Scientist: The target is a DUF2442 domain-containing protein from Cylindrospermopsis: MIRVFTVVAESDFHLILRFSNDEKRRFDMRPYLDMTVFQPLKNPGFFGLASVNYGTVVWPGEIDIAPETLYELSVRLPG

The starting antibody Fv has these heavy and light chains: VH: EVQLVQSGAEVKKPGESLKISCKGSGYNLIRSLIGWVRQMPGKGLEWMGIIYIGEGVTRYSPSFQGQVTISADKSITTAYLQWSSLKASDTAMYYCARIRFSAAFDYWGQGTLVTVSS VL: DIVMTQTPLSSPVTLGQPASISCRSSQSLDENEDDTYLSWLQQRPGQPPRLLIYDASNRRSGVPDRFSGSGAGTDFTLKISRVEAEDVGVYYCMQSFSPDVTFGGGTKVEIK

Predicted structure:
Amino acid sequence: MIRVFTVVAESDFHLILRFSNDEKRRFDMRPYLDMTVFQPLKNPGFFGLASVNYGTVVWPGEIDIAPETLYELSVRLPG
Amino acid sequence: EVQLVQSGAEVKKPGESLKISCKGSGYNLIRSLIGWVRQMPGKGLEWMGIIYIGEGVTRYSPSFQGQVTISADKSITTAYLQWSSLKASDTAMYYCARIRFSAAFDYWGQGTLVTVSS
Amino acid sequence: DIVMTQTPLSSPVTLGQPASISCRSSQSLDENEDDTYLSWLQQRPGQPPRLLIYDASNRRSGVPDRFSGSGAGTDFTLKISRVEAEDVGVYYCMQSFSPDVTFGGGTKVEIK
């Protein structure tokens, strides 16, 4: 079961993630920002409040993404 | 009408602690982002960090990470900026501001002047 | 980190004449066709900053129409069509495209 260990929100709605399998990956949130549940994330300040809880990325207001989605749709980074 | 009212001016010595406040009134500020901005004497504006008052979630500017603590008390719609040990270089005007439309800072507090001198 | 460069540093202006302030960002501030994360602030002497323009070109309610913002991408301009005595102060551009907000260095507008 894949889990997110760390998250850092970057500019242009990207997340830098480290997973339970020790992979570092970069996730592009931009394709999903028009979905109703993610509308608050269109504010970069609010997007920047990403944190890890329940083994995945969460934002204030009970906004989250499944860790499998984050893993499968991200790009692996070196190191 | 949204108002951000900050605590009064402070005169402190190096090594002392300090906690200043920014109390919001008007709109539902529990779901608002409050940012803190420093302006050193005769200088420009520097972003320090933000807080989501409703849940106390923060993000710090890399330049201020570990230098200050940002916190909130949602029951009185108040954000705080806090130092555990002040330095003379902390002498500045400190503003709080609300972040809303297009992530713009649309309402500003009146400022809190902090003077740290021996 | 997005660097915001303002020019000029000082803009002495005759009353009733126009002023033009430039702001350049080190990377684009546009996310889609609808959003530009650039704001203009005014700080009158002895006062807190106040929001004039958001989203590069939108005047905040209550801001006189002699203030206008324009630009996209990395190049932005604030114009004051006819400077009045109350317009004296320092003007800052600000980017909120990044979660790590940055300000321009400021442009002082003063009456000569």
């Amino acid at each position: 079961m894949i889990r997110v260990f760390t998250v850092v929100a970057e500019s242009d709605f990207h997340l830098i993630l480290r997973f339970s399998n020790d992979e570092k990956r970069r996730f592009d949130m931009r394709p999903y920002l028009d979905m109703t549940v993610f509308q608050p994330l269109k504010n970069p300040g609010f997007f920047g409040l990403a944190s890890v809880n329940y083994g995945t990325v969460v934002w204030p207001g009970e906004i989250d993404i499944a860790p499998e989605t984050l893993y499968e749709l991200s790009v692996r980074l070196p190191g | 009408e949204v108002q951000l009212v900050q605590s009064g001016a402070e005169v402190k010595k190096p090594g002392e602690s300090l906690k200043i406040s920014c109390k919001g009134s008007g709109y539902n500020l529990i779901r608002s982002l409050i940012g803190w901005v420093r302006q050193m004497p005769g200088k420009g504006l520097e972003w320090m960090g933000i807080i989501y008052i409703g849940e106390g979630v923060t993000r710090y500017s890399p330049s201020f990470q570990g230098q200050v603590t940002i916190s909130a008390d949602k029951s009185i719609t108040t954000a705080y900026l806090q130092w555990s040990s002040l330095k003379a270089s902390d002498t500045a005007m400190y503003y709080c501001a609300r972040i809303r439309f297009s992530a713009a800072f649309d309402y500003w507090g009146q400022g809190t002047l902090v003077t740290v001198s021996s | 980190d997005i660097v915001m460069t303002q020019t000029p540093l000082s803009s002495p202006v005759t009353l009733g004449q126009p002023a033009s302030i430039s702001c350049r960002s080190s990377q684009s501030l546009d996310e889609n066709e609808d959003d530009t994360y650039l704001s203009w602030l005014q700080q009158r002497p002895g006062q807190p900053p106040r929001l004039l323009i958001y989203d590069a070109s939108n005047r905040r309610s209550g801001v006189p129409d002699r203030f206008s913002g324009s630009g996209a991408g990395t190049d932005f301009t604030l114009k004051i069509s006819r400077v009045e005595a109350e317009d004296v102060g320092v003007y800052y551009c600000m980017q909120s495209f990044s979660p790590d907000v940055t300000f321009g260095g400021g442009t002082k507008v003063e009456i000569k």

Where do they meet?

Colleague: Every structure and binding outcome here is computed, and none is measured. With each chain numbered sequentially, the site centres on the target's largely helical stretch from K42 to L49. Nearby lie strand residues A9 to S11 and loop residues D12, F13, P60 and G61.

Heavy L33, I50, Y52 and V57 together cover target G45, F46, L49 and P60. Several hydrogen bonds reach the target's backbone: heavy E55 to G61, heavy R59 to A9 and G48, and light Y37 to K42. Light E31, F97 and P99 lie along target E10 to F13.

Scientist: Let's call the best design so far the template and compare each step with it. What does heavy R59L + light P99Q do?

Colleague: The pair is predicted to be very harmful. In the template, heavy R59 in CDR-H2 holds the target's backbone, while light P99 in CDR-L3 rests against target E10 and G48. The variant cannot be placed reliably, so its contacts are unknown. Leucine's side chain cannot donate arginine's hydrogen bonds, but either replacement could be responsible.

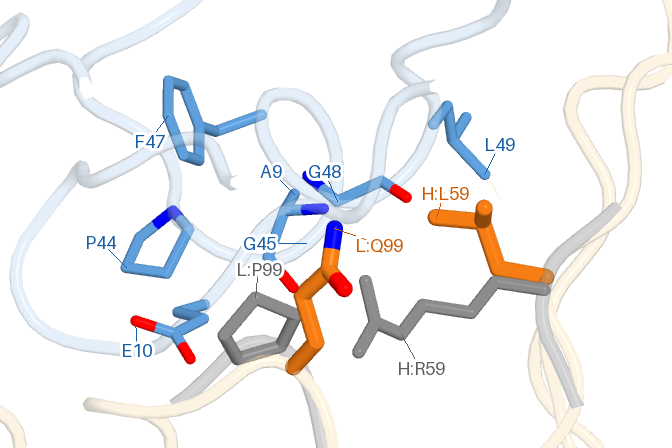
Heavy R59L + light P99Q is laid onto the earlier pose, with old side chains gray, new ones orange and target residues, including A9, E10 and G48, blue. Dashes in these pictures mark polar contacts in a single prediction; the text counts only contacts that most of the models share.

Scientist: What about heavy R100D?

Colleague: This variant is predicted to bind much more tightly and becomes the template. The CDR-H3 arginine only grazes target N43, whereas the aspartate hydrogen-bonds to N43 through its own backbone. Since that bond does not use the side chain, removing a long, positive residue may simply let the loop settle better.

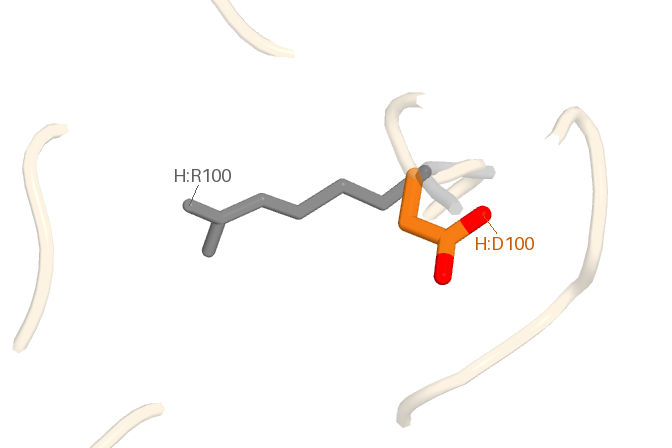
Heavy R100D is shown, with no target residue close enough to draw.

Scientist: And heavy L33F + light S98R?

Colleague: Predicted binding is far weaker, so neither is kept. Heavy L33 in CDR-H1 fits against target G45 and F46, and light S98 in CDR-L3 lightly brushes target S11 and P44. Both replacements add bulk, so crowding is plausible, but the variant has no dependable pose to confirm it.

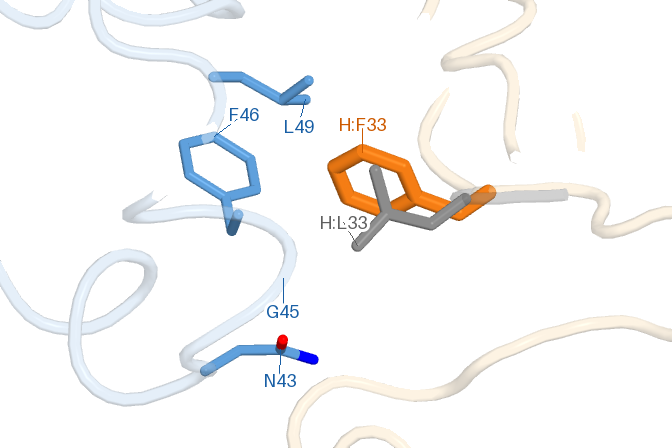
Heavy L33F appears with target N43, G45, F46 and L49.

Scientist: How does heavy T58D + A103T fare?

Colleague: It is predicted to be harmful, and the template stands. Heavy position 58 in CDR-H2 keeps its faint contact with target L49. In CDR-H3, heavy A103 just reaches target N43 and P44, while threonine there makes no lasting contact. These small differences do not clearly explain the loss.

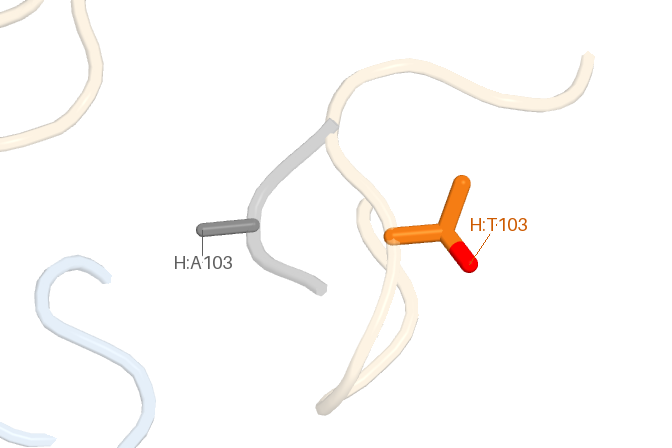
Heavy A103T is shown with the old binder laid onto the new pose and no target residue near enough to draw.

Scientist: What happens with heavy I50L + light P99A?

Colleague: That design is predicted to bind more weakly and is set aside. Leucine at heavy 50 in CDR-H2 meets target G45 and L49 just as isoleucine does. Light A99, however, gives up proline's close fit against target E10 and G48 and merely skims P44, G45 and G48. Losing the rigid ring is the likelier cause, though this step does not separate the replacements.

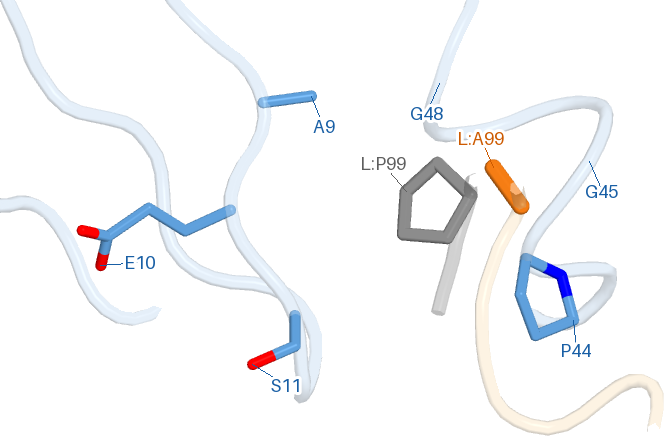
Light P99A appears among target residues including E10, P44, G45 and G48.

Scientist: And heavy F101D + light E31L?

Colleague: Together they are predicted to be helpful, and both enter the template. Light E31 in CDR-L1 touches target F13 but puts a negative charge near target D12. Leucine removes that likely repulsion, keeps the F13 contact and also reaches the target's helical R30 and L33. Heavy position 101 in CDR-H3 only brushes target N43 either way.

Elsewhere, light D35 gains a salt bridge with target K42, while heavy I50 loses its contact with target L49 and light F97 its contact with target S11. The leucine offers the clearer explanation, but the credit belongs to the pair.

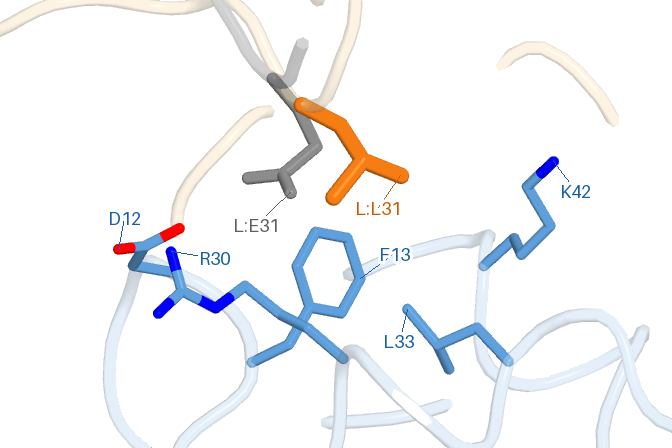
Light E31L is drawn with target D12, F13, R30, L33 and K42.

Scientist: What comes of heavy E55I + light P99N?

Colleague: They are predicted to do great harm and are dropped. Isoleucine at heavy 55 in CDR-H2 still lies against target P60 but lacks glutamate's hydrogen bond to the G61 backbone. Light P99, which now nestles against target A9, E10 and G48, gives way to an asparagine that bonds to the backbone of A9 and E10.

Meanwhile, heavy R59 loses its bonds to the target's backbone and heavy V57 leaves target P60, although heavy I50 regains target L49. The new hydrogen bonds may come at the expense of more useful ones.

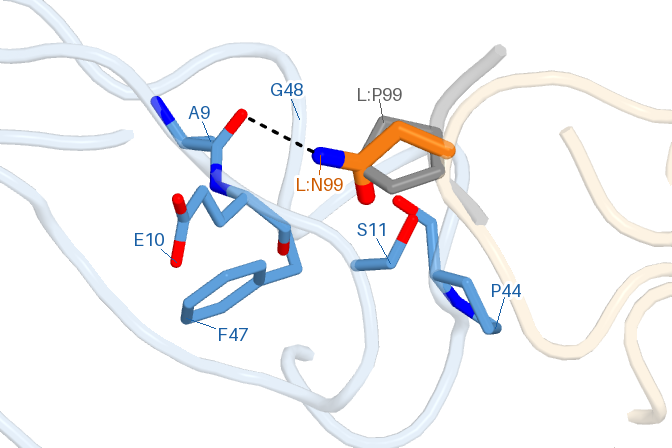
Light P99N is shown with target residues including A9, E10 and G48.

Scientist: What does heavy R31N change?

Colleague: It is predicted to be harmless, with no gain, so the template stays. Neither residue at this CDR-H1 position keeps in contact with the target, which probably explains the indifference.

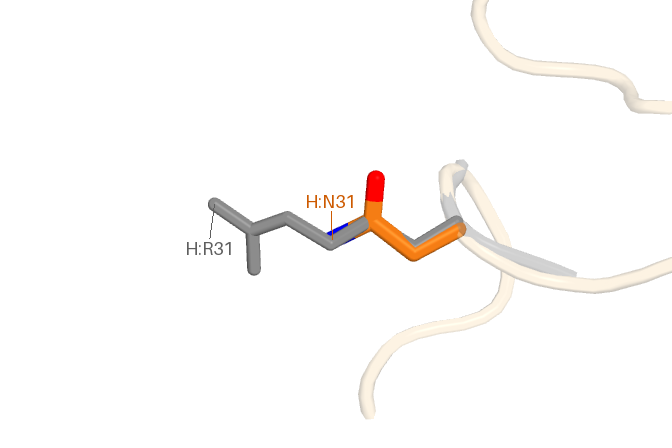
Heavy R31N appears without any target residue in drawing range.

Scientist: And light P99K?

Colleague: Weaker binding is predicted, so proline remains. Lysine still meets target A9 and G48 but loses E10. Heavy I50 recovers target L49, yet heavy R59 again loses its backbone partners. This replacement is made alone, so it suggests that the compact proline helps the neighbouring heavy chain hold its hydrogen bonds.

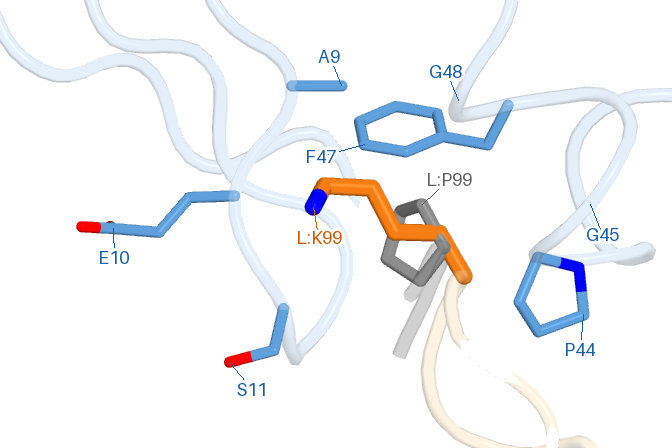
Light P99K is drawn with target residues including A9, E10 and G48.

Scientist: How about heavy R59N?

Colleague: It is predicted to be harmful and is not kept. Arginine lies against target G48 and bonds to the backbone of A9 and G48, whereas asparagine hardly reaches G48 and L49. Heavy I50 regains target L49 here too. Asparagine can donate hydrogen bonds, but seems too short to span this gap.

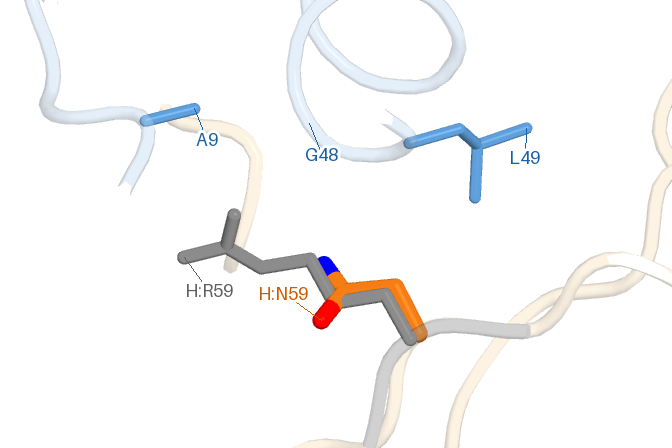
Heavy R59N appears beside target A9, G48 and L49.

Scientist: What follows from heavy D100N + light F97I?

Colleague: Predicted binding is about the same, leaving the template unchanged. Heavy N100 keeps the backbone bond to target N43, which fits the idea that a negative charge is unnecessary there. In CDR-L3, light F97 leans on target D12 and F13. Isoleucine loses F13 but stays against D12 and adds a backbone-to-backbone hydrogen bond with it, perhaps an even trade.

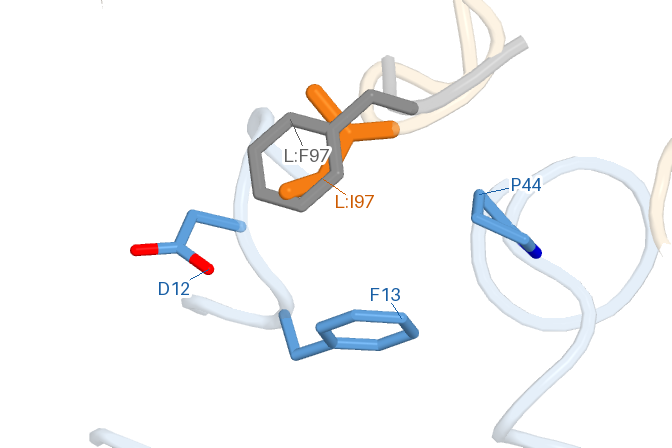
Light F97I is shown with target D12, F13 and P44.

Scientist: And light F97Y?

Colleague: This is predicted to be harmless but no better, so phenylalanine stays. Tyrosine preserves the ring's contacts with target D12 and F13 and adds a hydrogen bond to D12. That bond may only repay the cost of taking both polar groups away from water.

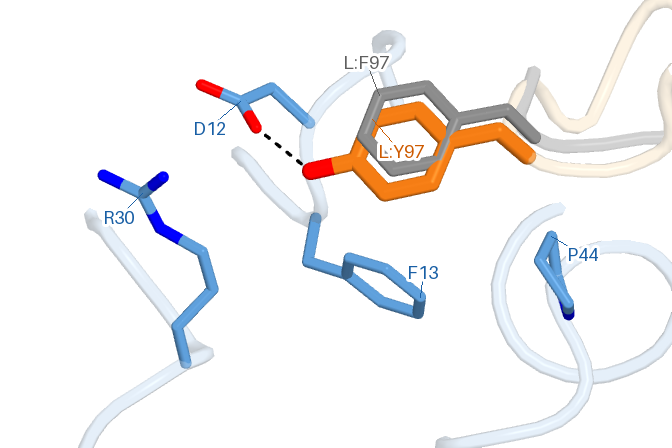
Light F97Y appears with target D12, F13, R30 and P44.

Scientist: What about heavy T58S?

Colleague: The variant is predicted to bind about as tightly as the template, which is retained. Threonine and serine both just graze target L49, so the extra methyl group seems to matter little.

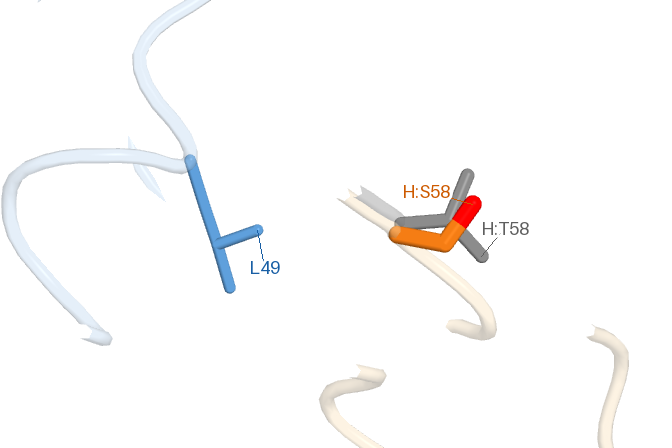
Heavy T58S is drawn beside target L49.

Scientist: How does heavy T58A + R59K do?

Colleague: It is predicted to bind more weakly, and neither replacement carries forward. Alanine keeps the marginal contact with target L49. Lysine remains against target G48 but lacks arginine's bonds to the A9 and G48 backbone. Positive charge alone therefore looks insufficient, although the alanine could contribute to the loss.

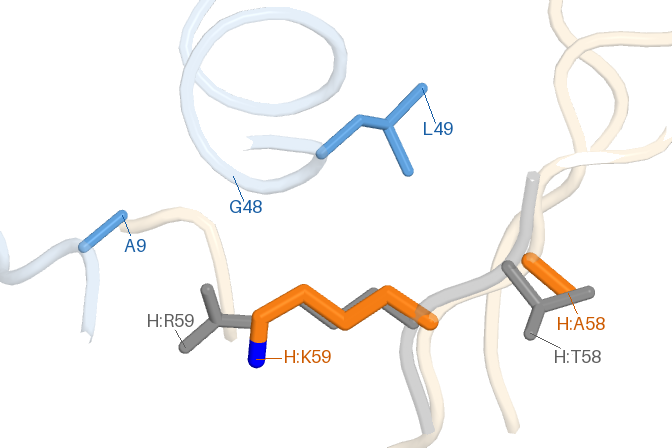
Heavy T58A + R59K is shown with target A9, G48 and L49.

Scientist: And heavy I99M?

Colleague: That replacement is predicted to be helpful and joins the template. Isoleucine at this CDR-H3 position brushes target N43, and methionine brushes G45 as well. Light Q27 gains a hydrogen bond to target S11, while heavy I50 loses its contact with target G45. A flexible, unbranched side chain may let the interface adjust, but such light contacts do not settle the reason.

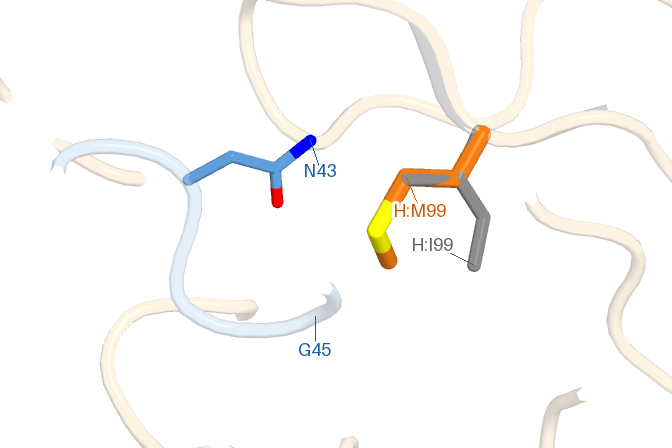
Heavy I99M appears with target N43 and G45.

Scientist: Which design ranks highest overall?

Colleague: The one with heavy I99M + R100D + F101D and light E31L. It is predicted to bind much more tightly than the start, with a confidently modelled interface. Its sequence is: VH: EVQLVQSGAEVKKPGESLKISCKGSGYNLIRSLIGWVRQMPGKGLEWMGIIYIGEGVTRYSPSFQGQVTISADKSITTAYLQWSSLKASDTAMYYCARMDDSAAFDYWGQGTLVTVSS VL: DIVMTQTPLSSPVTLGQPASISCRSSQSLDLNEDDTYLSWLQQRPGQPPRLLIYDASNRRSGVPDRFSGSGAGTDFTLKISRVEAEDVGVYYCMQSFSPDVTFGGGTKVEIK

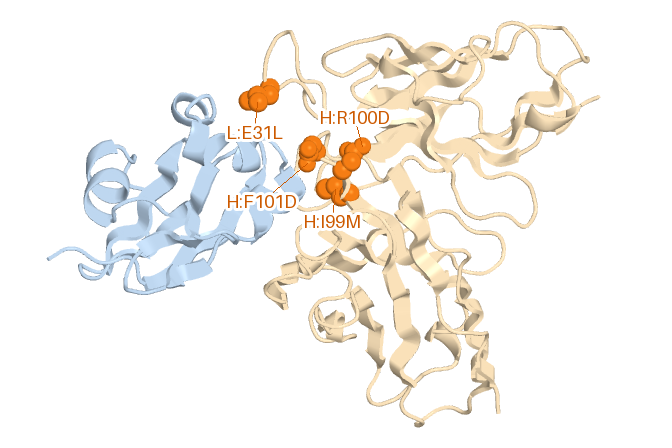
The whole final complex shows the target in pale blue and the binder in pale orange, with side chains that differ from the start as orange spheres.

Scientist: So what does this target want from a binder?

Colleague: The predictions favor arginine at heavy 59, reaching the backbone of target A9 and G48, with proline beside it at light 99. The top design also keeps hydrophobic heavy L33, Y52 and V57 over target G45, F46, L49 and P60, and hydrogen bonds from heavy E55 and light Y37, though none of these is varied alone.

In CDR-H3, the predictions favor methionine at heavy 99 and a short polar residue over arginine at heavy 100. They also favor leucine at light 31, against target F13, R30 and L33, together with aspartate at heavy 101. Light 97 accepts other large, mostly nonpolar side chains, heavy 31 accepts asparagine, and heavy 58 accepts serine.

They argue against replacing heavy R59 or light P99 and, more tentatively, against a negative charge beside target D12 or added bulk at heavy 33 and light 98 together.